A phenylalanine on a β-strand near the N-terminus of RelE, the toxin of the bacterial RelEB toxin-antitoxin system, marks the middle of this binding site, with helices on either side. The design aimed at it is a 78-residue minibinder. All structures and binding effects described here come from computation, and none has been measured.

Target sequence: MNWLFIESTIFMRMRRSYLNDGEFNELQNLLLMYPLTGDVIQGTGGLRKLRFKRGTSGKRGGLRVIYCHRHCAETIYLLAIYRKGEMSDLSPVQKQQIKRFMEAWLDEQT

Starting binder: MKDKVEIKVYNKGDKVVASIRIRAKSGSSALKLLREYGRKYFPEEVVKKLLREIEKLGKTNFNLALFLKEEDLKLSLK

In silico complex, binder last:
């Protein structure tokens, strides 16, 4: 079993503000153990939102991680990370754009 | 700027993690770098998986973390 994590450009940039390497490792281990723990975001073609708490740090504990889990490919795609309330909800247009991207990216014809 | 590949391999509990960072001038350059360097560290089926996933994204700058067993690593036999 060789699980692959891929960071989007947005996730790479935003992670610098929220997680050190050890905390990022904790996130990865959580998703390896419980990949379906995040709630499905309706209308996005399968994205999930995880509420992630960093260790015992109080102020920084309320993080949200947007990700996709592809069991067949043993791949987790990390799309975004932010504090609750720091990012607007996705618009219907954004959800549709994400859904189209996910469908194209997830096309496993061979 | 030159194309760059950084691969770090380290133990993490009972797993091995390969952290891969690529910066390239084009998507095709990124795939060539990943193929060339990946063949040095990983079995062919792992390299094929990496290339397949990255080709779909068409990106020139990305971070990967590959979690694998020590026996799947070709890093060094020295």

That phenylalanine is the target's F5. The binder's third strand runs alongside it, with N63, A65 and F67 forming backbone hydrogen bonds to the target's E7, F5 and W3. The binder's second helix lies over the target's L4 and I6 and reaches W105 in the target's C-terminal helix. Every edit is to the binder.

K56F, in the second helix, is predicted to weaken binding sharply. The lysine sits near the like charge of the target's R70, packs against W105 and hydrogen-bonds to the target's backbone at W105 and D107. Phenylalanine rests against the target's F101, A104, W105 and E108, but cannot make those bonds. A rigid, nonpolar ring may suit this partly charged spot poorly, and the starting design stays the best so far.

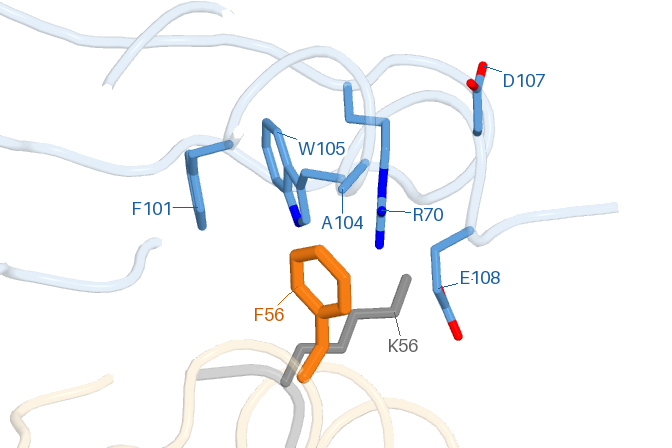
K56F near the target's R70, F101, W105, D107 and E108, with the old side chain in gray, the new one in orange and target residues in blue. Only one of the repeated predictions is pictured each time, with dashes for its possible hydrogen bonds; some don't hold up in repeat predictions, and the text doesn't count them.

A65T, in the middle of the third strand, is predicted to strengthen binding. Alanine offers only its backbone pairing with the target's F5. Threonine keeps this, and also packs against and hydrogen-bonds to the target's Q28. Its branched shape suits a strand, and its hydroxyl suits a neighboring amide, which plausibly explains the gain. Elsewhere, the binder's K59 picks up a hydrogen bond to the target's T9. The edit is carried forward.

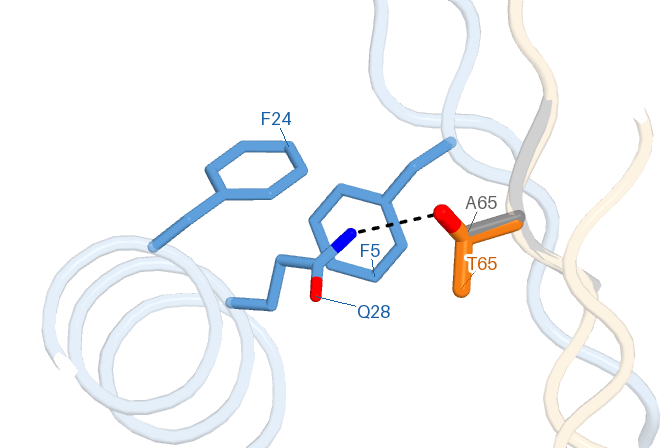
A65T beside the target's F5, F24 and Q28.

With I54Y, in the second helix, predicted binding weakens. Isoleucine only grazes the target's I6, and tyrosine finds no lasting contact. The binder's K49 and E53 lose salt bridges to the target's E74 and R70, and its L57 leaves the target's Y77, suggesting that the larger ring shifts how the helix sits.

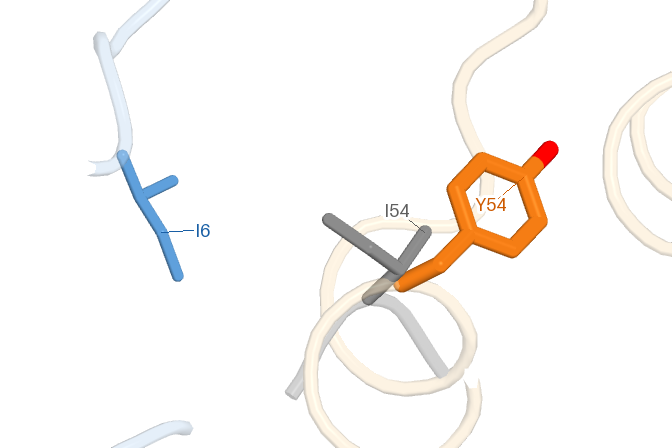
I54Y and the target's I6.

F67L, on the third strand, is also predicted to weaken binding. Phenylalanine spans the target's F5, Q28 and L32, where strand meets helix. Leucine keeps the backbone bond to the target's W3 and still touches F5 and L32, but loses Q28. It probably fills this space less completely than a broad, flat ring.

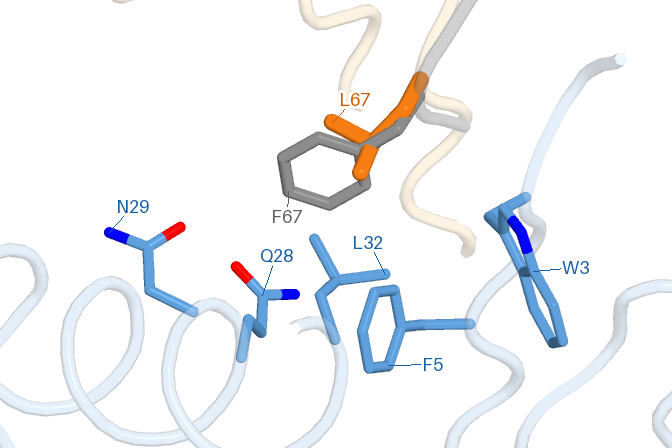
F67L among the target's W3, F5, Q28, N29 and L32.

F67K is predicted to weaken binding by a large margin. Lysine retains the phenylalanine's partners and adds hydrogen bonds to the target's N25 and N29, so the contacts alone do not explain the result. A likely cost is putting a flexible, charged chain where a ring covered the target's nonpolar F5 and L32.

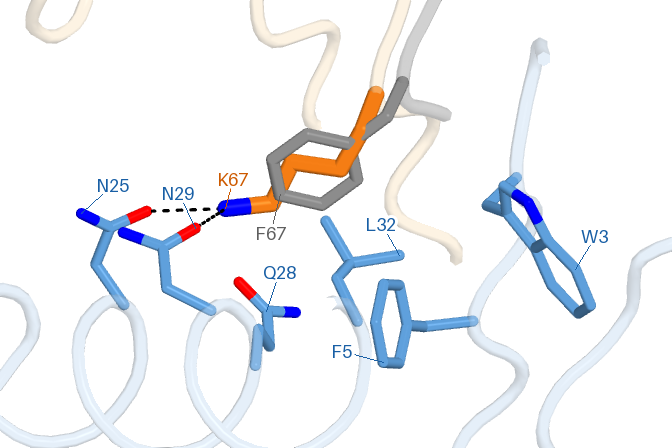
F67K with the target's W3, F5, N25, Q28, N29 and L32.

K56Q leaves predicted binding about the same. In the best design so far, the lysine lies against the target's W105 and E108, and glutamine does likewise without placing a positive charge near R70. Taken with K56F, this suggests that a flexible, polar side chain matters more here than charge. Lysine stays.

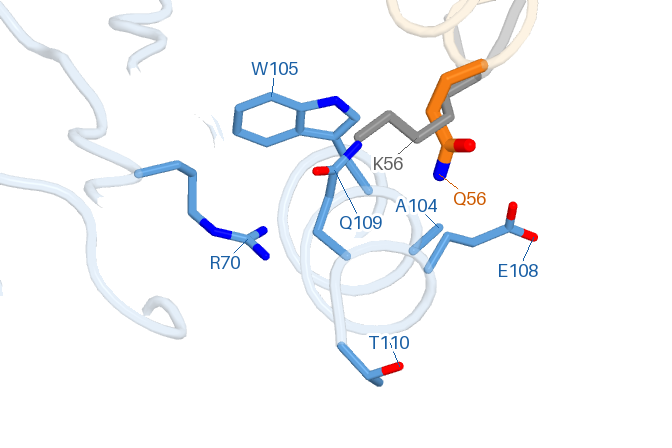
K56Q near the target's R70, W105 and E108.

L50E, in the second helix, is predicted to weaken binding severely. Leucine packs against the target's L4, whereas the glutamate variant cannot be placed on the target with confidence, so its contacts are unknown. Burying a carboxylate against a hydrocarbon side chain is costly, and is a likely cause.

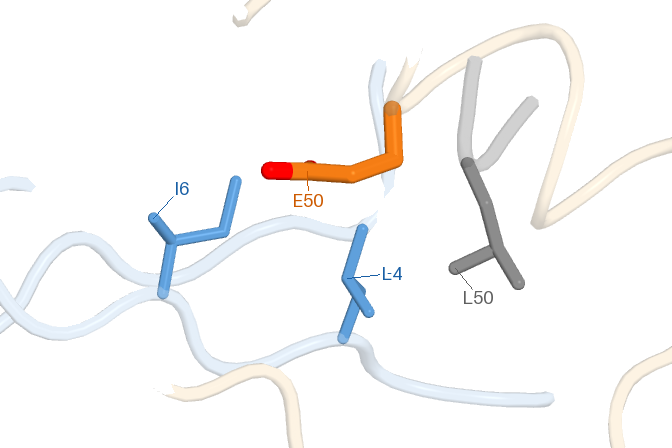
L50E by the target's L4 and I6.

L64R, on the third strand, likewise brings a steep fall in predicted binding. The leucine rests on the target's L4 and I6, and with arginine no reliable bound arrangement emerges. A long, charged side chain is probably hard to accommodate in this nonpolar patch.

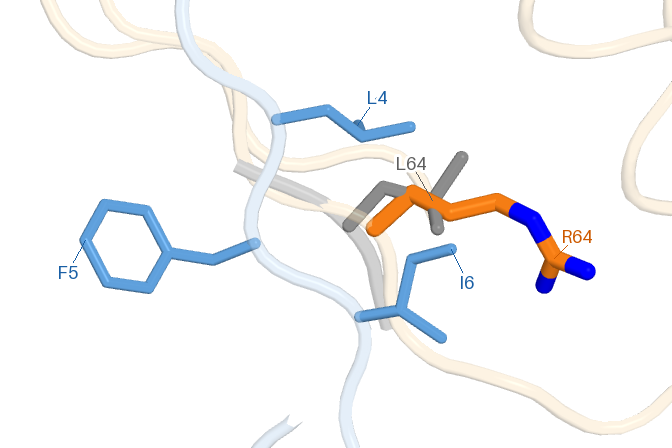
L64R beside the target's L4, F5 and I6.

K12Q, on the binder's first strand, is predicted to strengthen binding. In the best design so far, lysine merely brushes the target's N25, while glutamine hydrogen-bonds to both N25 and N29. An amide can donate and accept hydrogen bonds, which likely makes it a better partner for these asparagines. The binder's E53 also gains contact with the target's I6, though its K49 loses the salt bridge to E74. The best design so far is now A65T/K12Q.

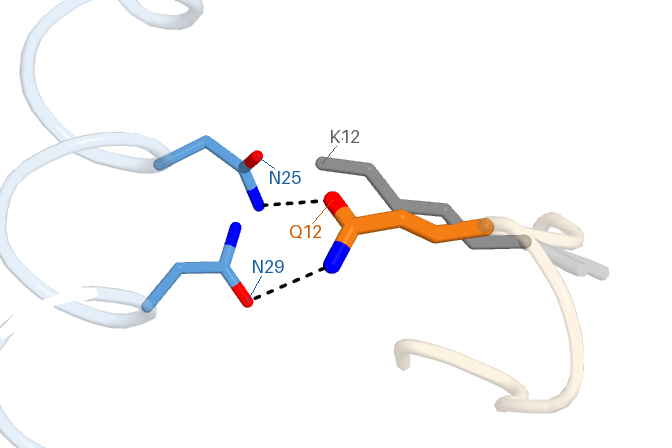
K12Q facing the target's N25 and N29.

N61E, on the third strand, makes no appreciable difference to predicted binding. Asparagine hardly reaches the target's M12, and the longer glutamate packs against it, while the binder's E53 loses its contact with I6. Any benefit seems small or offset, and the edit is not kept.

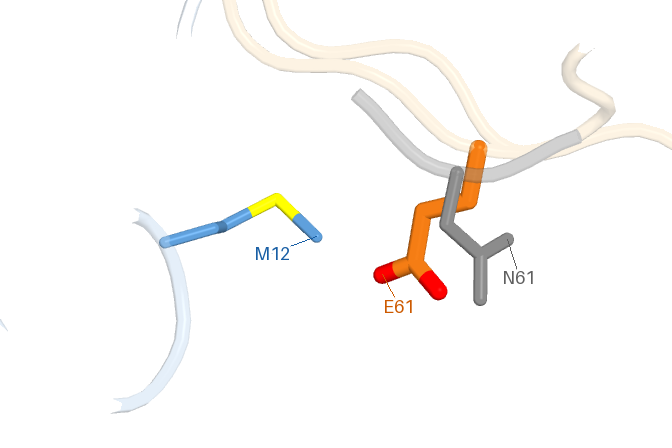
N61E next to the target's M12.

Predicted binding is essentially unchanged by K59E, in a binder loop. The lysine has by now only a faint contact with the target's T9, and glutamate forms a hydrogen bond to it. A bond in such a loop may gain little over bonding to water, so either charge appears acceptable. Lysine remains.

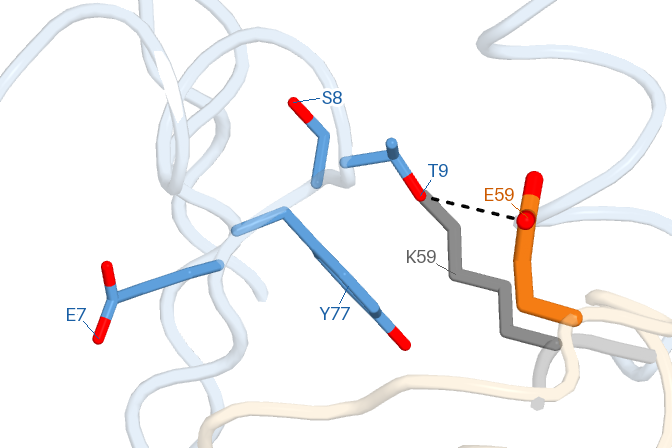
K59E near the target's E7, S8, T9 and Y77.

L64T is predicted to weaken binding. Leucine covers the target's L4 and I6, but the shorter, more polar threonine reaches only I6. Together with L64R, this points to a need for nonpolar bulk at this position.

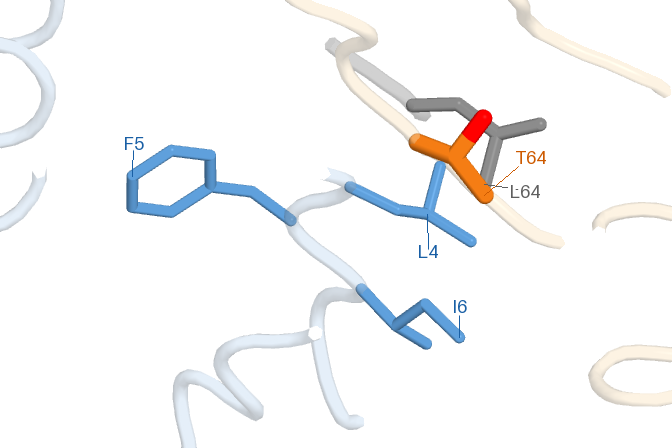
L64T with the target's L4, F5 and I6.

D72Q, in a binder loop, has little effect on predicted binding and is not adopted. Aspartate skims the target's N2, and glutamine skims M1 and N2. Neither engages the target's N-terminus firmly, which may be why removing the charge matters so little.

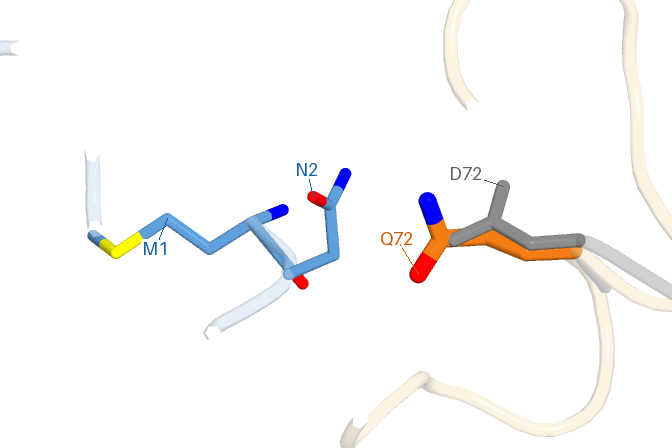
D72Q by the target's M1 and N2.

For F67M, the prediction is weaker binding. Methionine preserves the backbone bond to the target's W3 and the packing on F5 and Q28, but loses L32. The binder's T65 gains contact with F5, as it does in the leucine variant, evidently without making up the loss. Being nonpolar seems insufficient here without the ring's breadth.

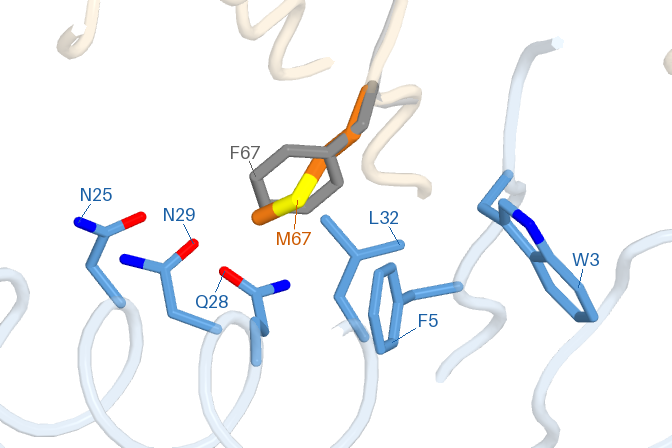
F67M among the target's W3, F5, N25, Q28, N29 and L32.

R21K, on the binder's second strand, leaves predicted binding about level. Arginine sits close to the like charge of the target's R15, and lysine has no persistent target contact. Easing that proximity brings no clear benefit, so arginine is retained.

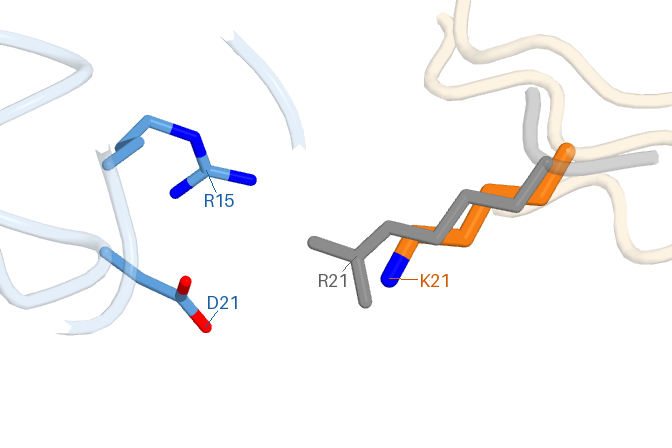
R21K near the target's R15 and D21.

R21A is similarly neutral for predicted binding and is not kept. Alanine removes the positive charge near the target's R15 altogether and makes no stable contact of its own. The repulsion is therefore probably mild, perhaps screened by water.

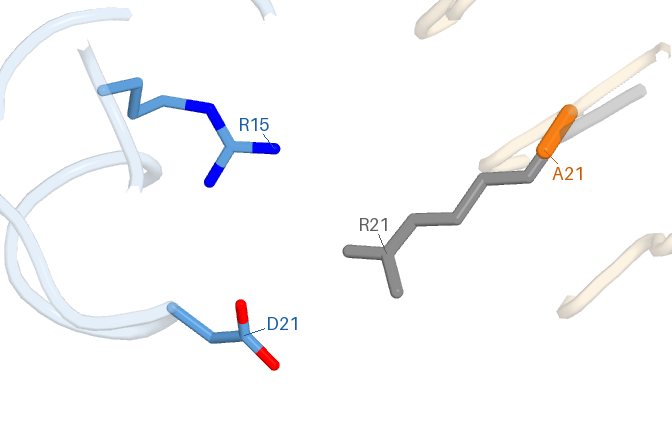
R21A near the target's R15 and D21.

The best design overall is A65T/K12Q. It is predicted to bind much more strongly than the starting design, and its interface is modelled with confidence.

Final binder: MKDKVEIKVYNQGDKVVASIRIRAKSGSSALKLLREYGRKYFPEEVVKKLLREIEKLGKTNFNLTLFLKEEDLKLSLK

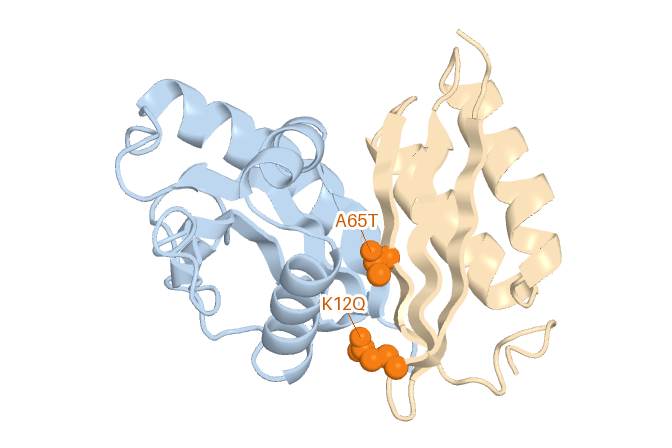
The whole final complex, with the target in pale blue, the binder in pale orange and the side chains changed from the start as orange spheres.

The predictions favor a binder that pairs a strand with the target's W3, F5 and E7 and covers the nonpolar side chains along it. On one face, leucines at binder positions 50 and 64 pack against the target's L4, the latter also against I6. On the other, phenylalanine at 67 spans the target's F5, Q28 and L32. Around this core, the favored side chains are neutral and polar: threonine at 65 for the target's Q28, and glutamine at 12 for its N25 and N29.

Binder position 56 does best with a flexible, polar side chain, while 21, 59, 61 and 72 tolerate the edits tried without predicted gain. The predictions argue against charge at 50, 64 or 67, smaller side chains at 64 or 67, and aromatic rings at 54 or 56, even where an edit adds contacts.